Engineer: The target is a WXG100 family type VII secretion target from Micromonosporaceae: MGDFNYNSPQVIRAATDAIRKESKKWYRLSDRMERIHQTTSSLTLELTAFMVVDPATGQIGAADLKSAYEQVHDKLTMLFKQATTEFELFGDALRRAADAYERSDANSAINLNEIWTGK

The starting binder is a nanobody: QVQLQESGGGLVQPGGSLRLSCAASGSISNIYFMGWYRQAPGKQREQVATIAKTGTINYADSVKGRFTISRDNAKNTVYLQMNSLKPEDTAVYYCNADLTDEDDDFIDSWGQGTQVTVSS

This is the structural model for those sequences.
């Protein structure tokens, strides 16, 4: 259990395979988030859907409710699009990290900063 | 079903040039990586160049400055322009793609390879 050679070819290949598998999970999350983003972007409501009659006052708050809905809708739509992009970038970075580690022959020359920045 | 079709290999003299092409076809949703790997007889397969959907490109040190990878997303095609070829570039070149099909299945797809021989 405690006698690992972290630089053996078998350990390196198992680690890079695991990292590539994690990259695919992040791509899957990005795809799911894009579907959510598309659904959210297509959800629109007519002004009449916001008409709420206050039974105590008889007032209709359609404009204020529509404005509040649009602020939340815009923020959520933006967050879903941002998450889609960030998840894809993370999947890309993990795949690149695995490729770089494999190229380095288990030496410790991997520069994670260059991988994350695309250099 | 996804298929990768390589073309453009052949025999060339040292200092010459070749351009490899690889077209991915079939039921494809997204291609996250495309790239080229090579294997010389008696050696392990090595990464030559990759291009991610995000646009990030990586080259093996041995080919930097001589090889250029590019991608045509409309055609699902990756290209490898190989200039200033050396005898040590002799290998079978394999196209690889990391992708999802239209059933959302992740596929690590490989072509059958194209021979590149650099010999005087």
């Amino acid at each position: 259990m405690g006698d690992f050679n972290y630089n053996s070819p078998q350990v390196i290949r198992a680690a890079t395979d695991a990292i590539r598998k994690e990259s695919k999970k992040w791509y899957r999350l990005s795809d799911r988030m894009e579907r959510i983003h598309q659904t959210t972007s297509s959800l629109t409501l007519e002004l009449t859907a916001f008409m709420v009659v206050d039974p105590a006052t008889g007032q209709i708050g359609a404009a204020d409710l529509k404005s509040a809905y649009e602020q939340v809708h815009d923020k959520l739509t933006m967050l879903f699009k941002q998450a889609t992009t960030e998840f894809e970038l993370f999947g890309d970075a993990l795949r690149r990290a695995a490729d770089a580690y494999e190229r380095s022959d288990a030496n410790s020359a991997i520069n994670l900063n260059e991988i994350w920045t695309g250099k | 079903q996804v298929q990768l079709q390589e073309s453009g290999g052949g025999l060339v003299q040292p200092g010459g040039s070749l351009r490899l092409s690889c077209a991915a076809s079939g039921s494809i949703s997204n291609i996250y990586f495309m790239g080229w790997y090579r294997q010389a007889p008696g050696k392990q397969r090595e990464q030559v160049a990759t291009i991610a959907k995000t646009g990030t490109i990586n080259y093996a040190d041995s080919v930097k400055g001589r090889f250029t990878i590019s991608r045509d997303n409309a055609k699902n095609t990756v290209y490898l322009q190989m200039n200033s070829l050396k005898p040590e570039d002799t290998a079978v070149y394999y196209c690889n793609a990391d992708l999802t099909d239209e059933d959302d299945d992740f596929i690590d797809s490989w072509g059958q390879g194209t021979q590149v021989t650099v010999s005087s």

How does it sit?

Analyst: It lies against the target's helices. Numbering sequentially along each chain, the binder's Y32 in CDR1 packs on target Y27 and D31, and F33 on D92 and R95. CDR2 meets target E88, L89 and D92, while CDR3 reaches K24, Y27, R28, R35 and R95. Framework residues add hydrogen bonds. Every structure and outcome here is a prediction, with no experiment to confirm it.

Engineer: The first trial is F33I, in CDR1.

Analyst: It is computed to be unfavorable. The ring packs on target D92 and R95, whereas isoleucine yields no reliable pose. A flat face probably suits the arginine better than a branched chain does.

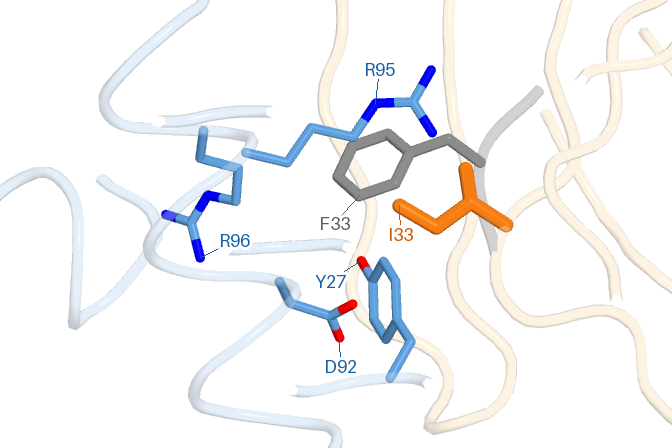
F33I near target Y27, D92, R95 and R96, with the old side chain gray, the new one orange and target residues blue. Dashes in these pictures mark polar contacts in a single prediction; the text counts only contacts that most of the models share.

Engineer: What about K53R in CDR2?

Analyst: That swap is computed to be favorable and becomes the current lead. Lysine forms a salt bridge with target E88, while arginine bridges both E88 and D31, plausibly thanks to its broader charged group. The backbone of binder D104 also gains a hydrogen bond to target R28.

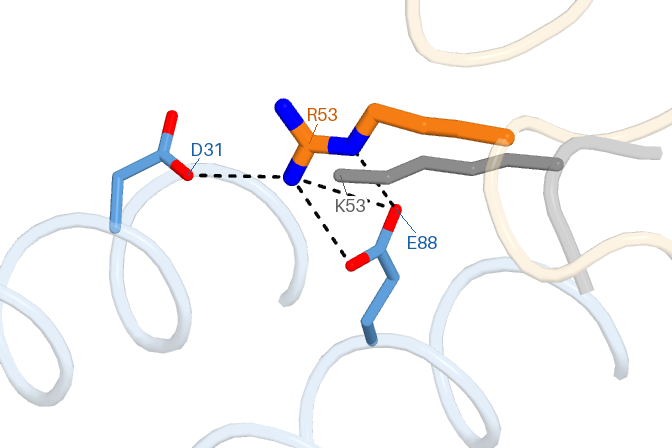
K53R with target D31 and E88.

Engineer: And D104F in CDR3?

Analyst: It is computed to be neutral, so the lead stands. The hydrogen bond to target R28 comes from the backbone, and phenylalanine keeps it.

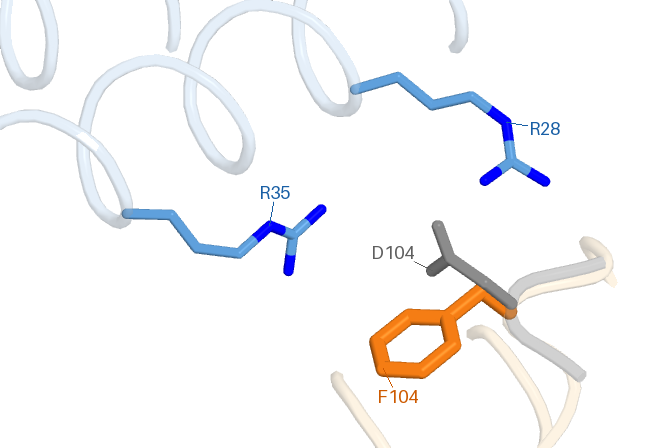
D104F with target R28 and R35.

Engineer: How do Y32F, A52K and T54R fare together?

Analyst: They are computed to be strongly unfavorable, with no dependable pose. In the lead, Y32 hydrogen-bonds to target D31, A52 grazes D92, and T54 packs on E88 and L89 and bonds to D92. This trial cannot say which swap matters.

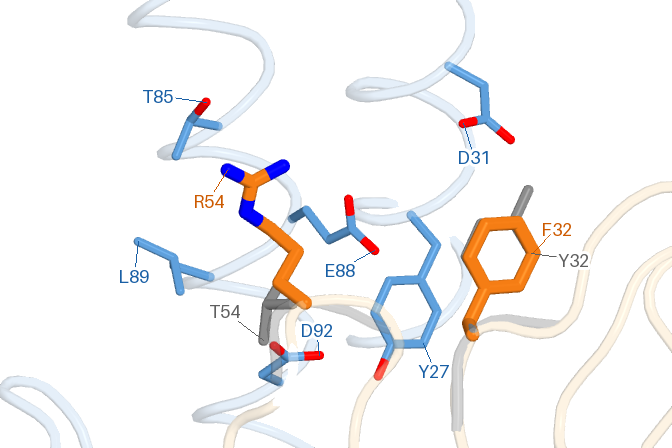
T54R and Y32F laid onto the earlier pose, with target Y27, D31, E88 and D92.

Engineer: What does D98S do in CDR3?

Analyst: The computed effect is unfavorable. Serine cannot form the aspartate's salt bridge with target R95, but without a trustworthy pose the cause stays uncertain.

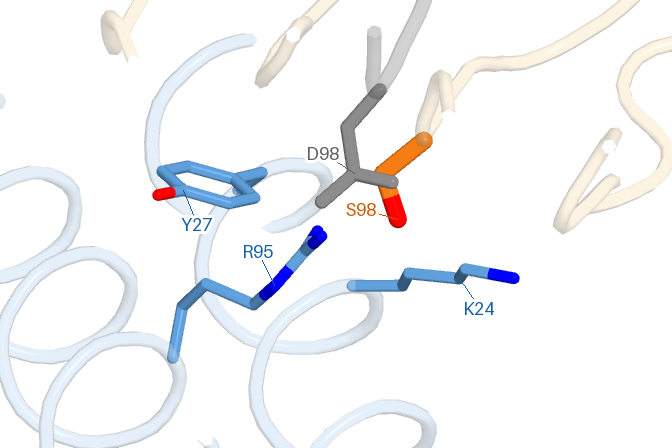
D98S with target K24, Y27 and R95.

Engineer: And Y32F alone?

Analyst: It is computed to be strongly unfavorable, and no convincing pose emerges. Only the hydroxyl is removed, which suggests that hydrogen bonding around target D31 helps seat the loop. This swap could by itself account for the earlier triple's result.

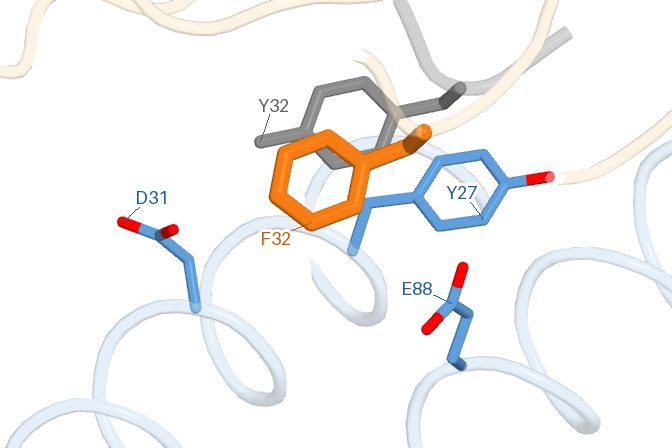
Y32F with target Y27, D31 and E88.

Engineer: What about Y32R?

Analyst: Arginine is computed to be unfavorable. It still packs on target Y27 and forms salt bridges with D31 and E88, but binder R53 loses its bridge to D31. The two arginines may compete for the same acids.

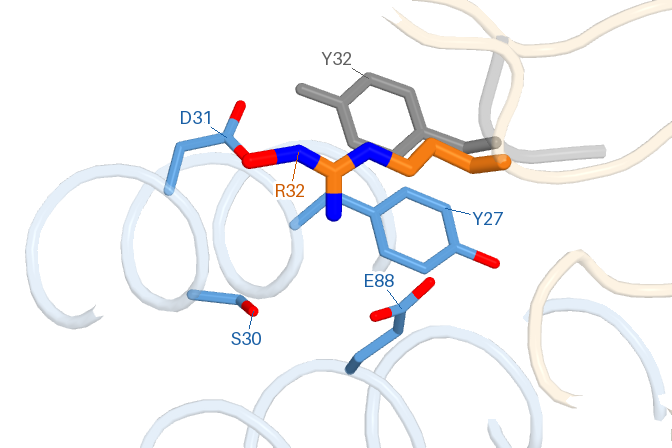
Y32R with target Y27, S30, D31 and E88.

Engineer: Next is D98G.

Analyst: This is computed to be favorable and joins K53R in the current lead. Glycine gives up the bridge to target R95 and makes no stable contact. Instead, binder Y32 gains packing on E88, F33 packs on Y27, and T50 bonds to R95, although Y37, R53 and T54 each lose a polar contact. Since serine also lacks the charge yet fares worse, glycine's small size or flexibility may let the neighbors settle.

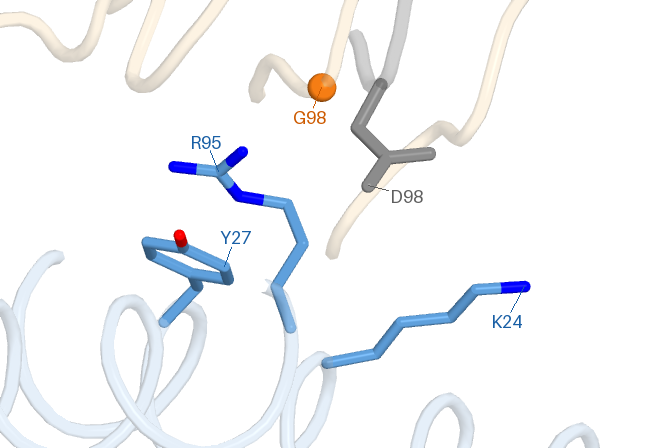
D98G with target K24, Y27 and R95.

Engineer: How does R53M compare?

Analyst: It is computed to be strongly unfavorable, leaving no reliable pose. In this lead, arginine bridges target E34 and E88. Methionine is long but uncharged, so this acidic patch appears to need a positive partner.

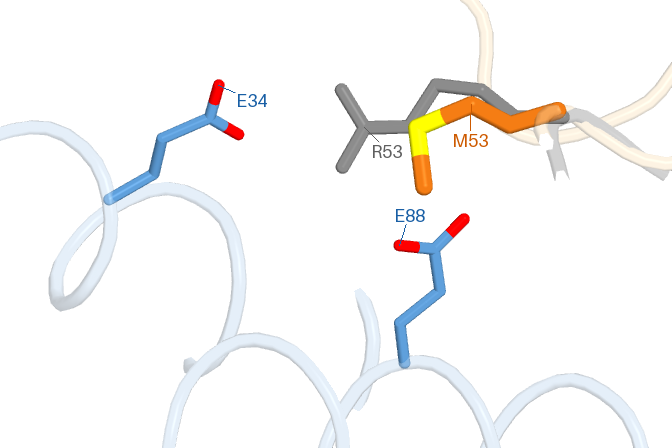
R53M laid onto the earlier pose, with target E34 and E88.

Engineer: Take R53H with T100R and D108Q, both in CDR3.

Analyst: The set is computed to be strongly unfavorable. Histidine packs on and hydrogen-bonds to target E88, but both salt bridges go. R100 replaces threonine's hydrogen bond to D31 with a salt bridge, while coming close to the like-charged R35. Q108 gives up the bridge to K24, and binder N30 and Y32 lose bonds to D31. Any of these could contribute.

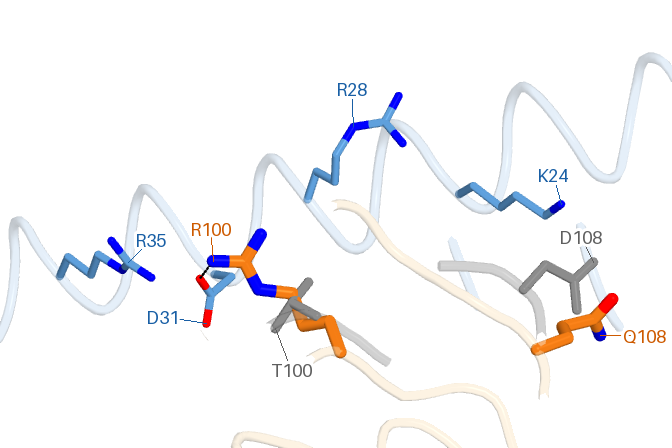
T100R and D108Q with target K24, R28, D31 and R35.

Engineer: What about A52G, R53K and T54Y, all in CDR2?

Analyst: Together they are computed to be neutral, so none is kept. The pose shifts, and position 52 remains peripheral. K53 bridges target D31 in place of E34 and E88. Where threonine only packs on E88, Y54 spreads across S30, D31, E34, T84 and E88, but binder Y32 loses a bond to D31. Gains and losses may cancel.

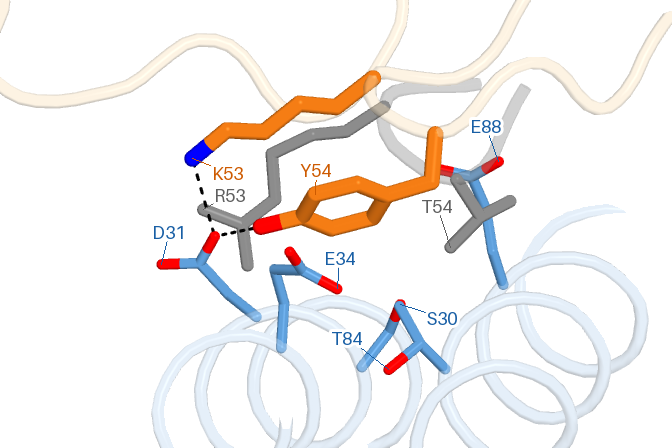
T54Y and R53K with target S30, D31, E34, T84 and E88, the old binder laid onto the new pose.

Engineer: And Y32K, T56Y and D105E?

Analyst: The combination is computed to be unfavorable. K32 keeps the packing on target Y27 and bridges D31, but lacks tyrosine's bond to the D31 backbone and its packing on E88. In CDR2, Y56 packs more fully on R96, while in CDR3, E105 loses the bridge to R28. The result echoes Y32R, though no swap is isolated.

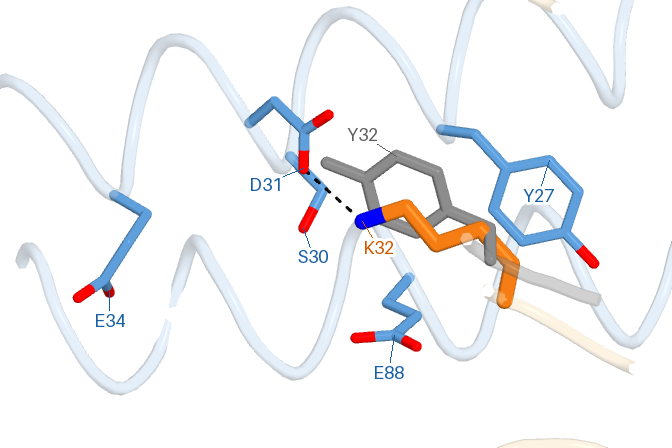
Y32K with target Y27, S30, D31, E34 and E88.

Engineer: What does T54N do?

Analyst: Its computed effect is neutral, and the lead is unchanged. Threonine packs on target E88, while asparagine only brushes L89. Binder R53 and D105 also lose bridges to E34 and R28, so those seem dispensable here.

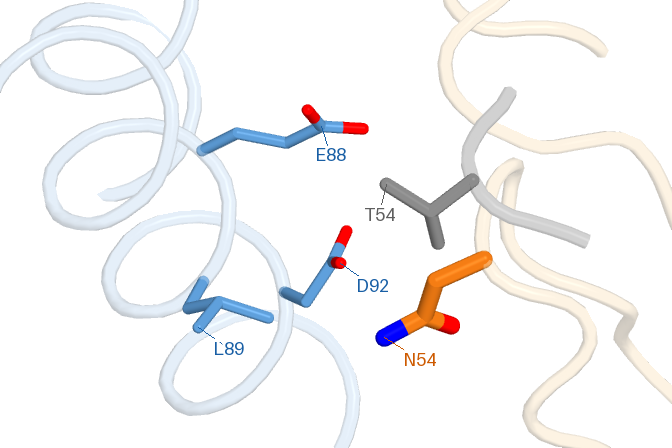
T54N with target E88, L89 and D92.

Engineer: Now Y32F, R53K and, in CDR3, F106H.

Analyst: These are computed to be strongly unfavorable. F32 retains the packing but makes no hydrogen bonds to target D31. K53 bridges E88 but not E34, and H106 keeps K24 while losing Y27. The result fits Y32F alone, though the other swaps may contribute.

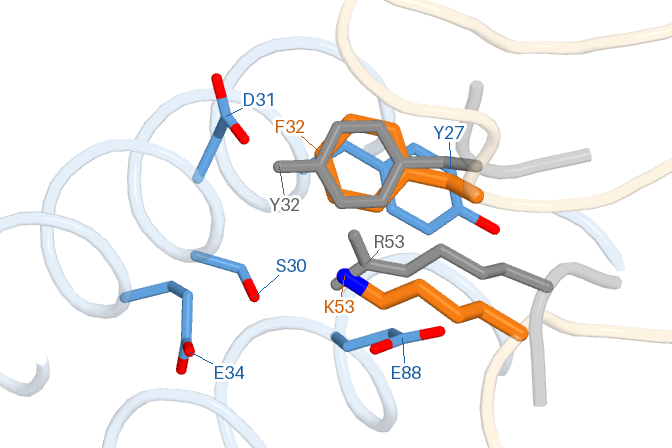
Y32F and R53K with target Y27, S30, D31, E34 and E88.

Engineer: How about S29F and N30K in CDR1, with N58D in CDR2?

Analyst: The trio is computed to be favorable, and all three enter the current lead. Serine hardly reaches target D31, whereas F29 packs on D31, E34 and R35. K30 trades hydrogen bonds to D31 and E34 for a salt bridge with E34, and D58 adds a bridge to its packing on R96. Binder Y32 loses its bond to the D31 side chain but keeps the one to the backbone. Added packing and matched charges probably help, though the credit cannot be divided.

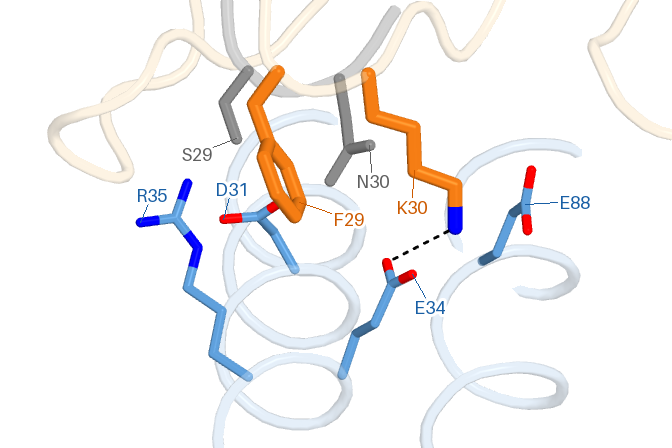
S29F and N30K with target D31, E34, R35 and E88.

Engineer: And D103Y, D104F and D108T, all in CDR3?

Analyst: They are computed to be neutral and are not carried forward. Position 103 makes little contact either way. F104 still packs on target R35 and loses the bridge to R32, but also sheds a like-charge encounter with D31. T108 loses the bridge to K24. These acids seem replaceable, at least as a group.

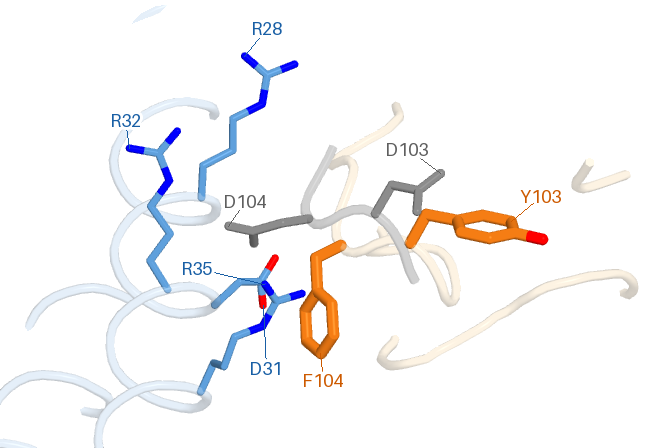
D104F and D103Y with target R28, D31, R32 and R35.

Engineer: What does F33I do on this lead?

Analyst: Here it is computed to be strongly unfavorable. Phenylalanine packs on target Y27 and R95, but isoleucine reaches only R95. The pose shifts, binder F29 loses its packing on D31 and R35, and Y32 loses its bond to the D31 backbone. The ring seems to help position the whole loop.

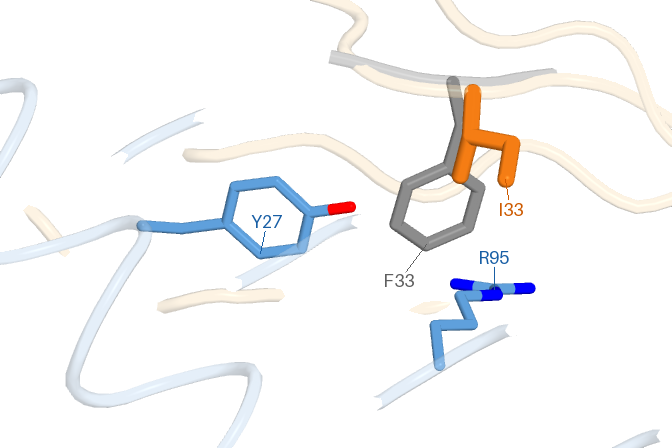
F33I with target Y27 and R95.

Engineer: Which design comes out best overall?

Analyst: The one carrying S29F, N30K, K53R, N58D and D98G. It is predicted to be far better than the start, with moderate confidence in its interface: QVQLQESGGGLVQPGGSLRLSCAASGSIFKIYFMGWYRQAPGKQREQVATIARTGTIDYADSVKGRFTISRDNAKNTVYLQMNSLKPEDTAVYYCNAGLTDEDDDFIDSWGQGTQVTVSS

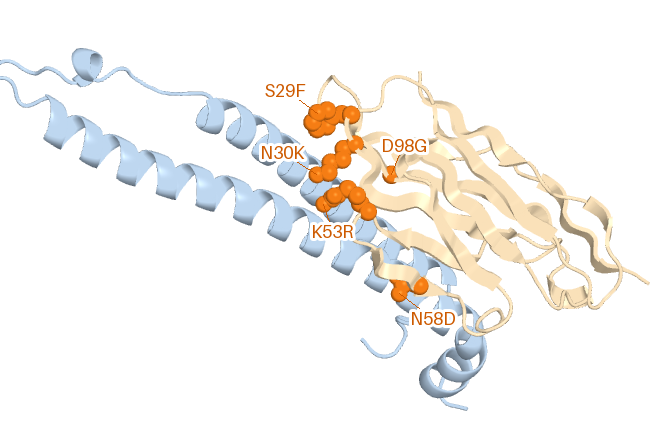
The final complex, with the target pale blue, the binder pale orange and the side chains that differ from the start as orange spheres.

Engineer: So what does this target want from a binder?

Analyst: The predictions favor an aromatic center with matched charges around it. Binder position 32 suits tyrosine, which packs on target Y27 and hydrogen-bonds to D31, and position 33 suits phenylalanine against Y27 and R95. Position 53 needs a positive side chain toward E88, preferably arginine, and 98 does best as glycine. As a group, F29 over the helix, K30 facing E34 and D58 facing R96 are also favored. Binder positions 54 and 104 tolerate some change.

The predictions argue against removing the hydroxyl at 32 or putting a basic residue there, and against isoleucine at 33, an uncharged residue at 53 or serine at 98. A new salt bridge is not automatically a gain, so judge each swap by what happens to its neighbors' contacts too.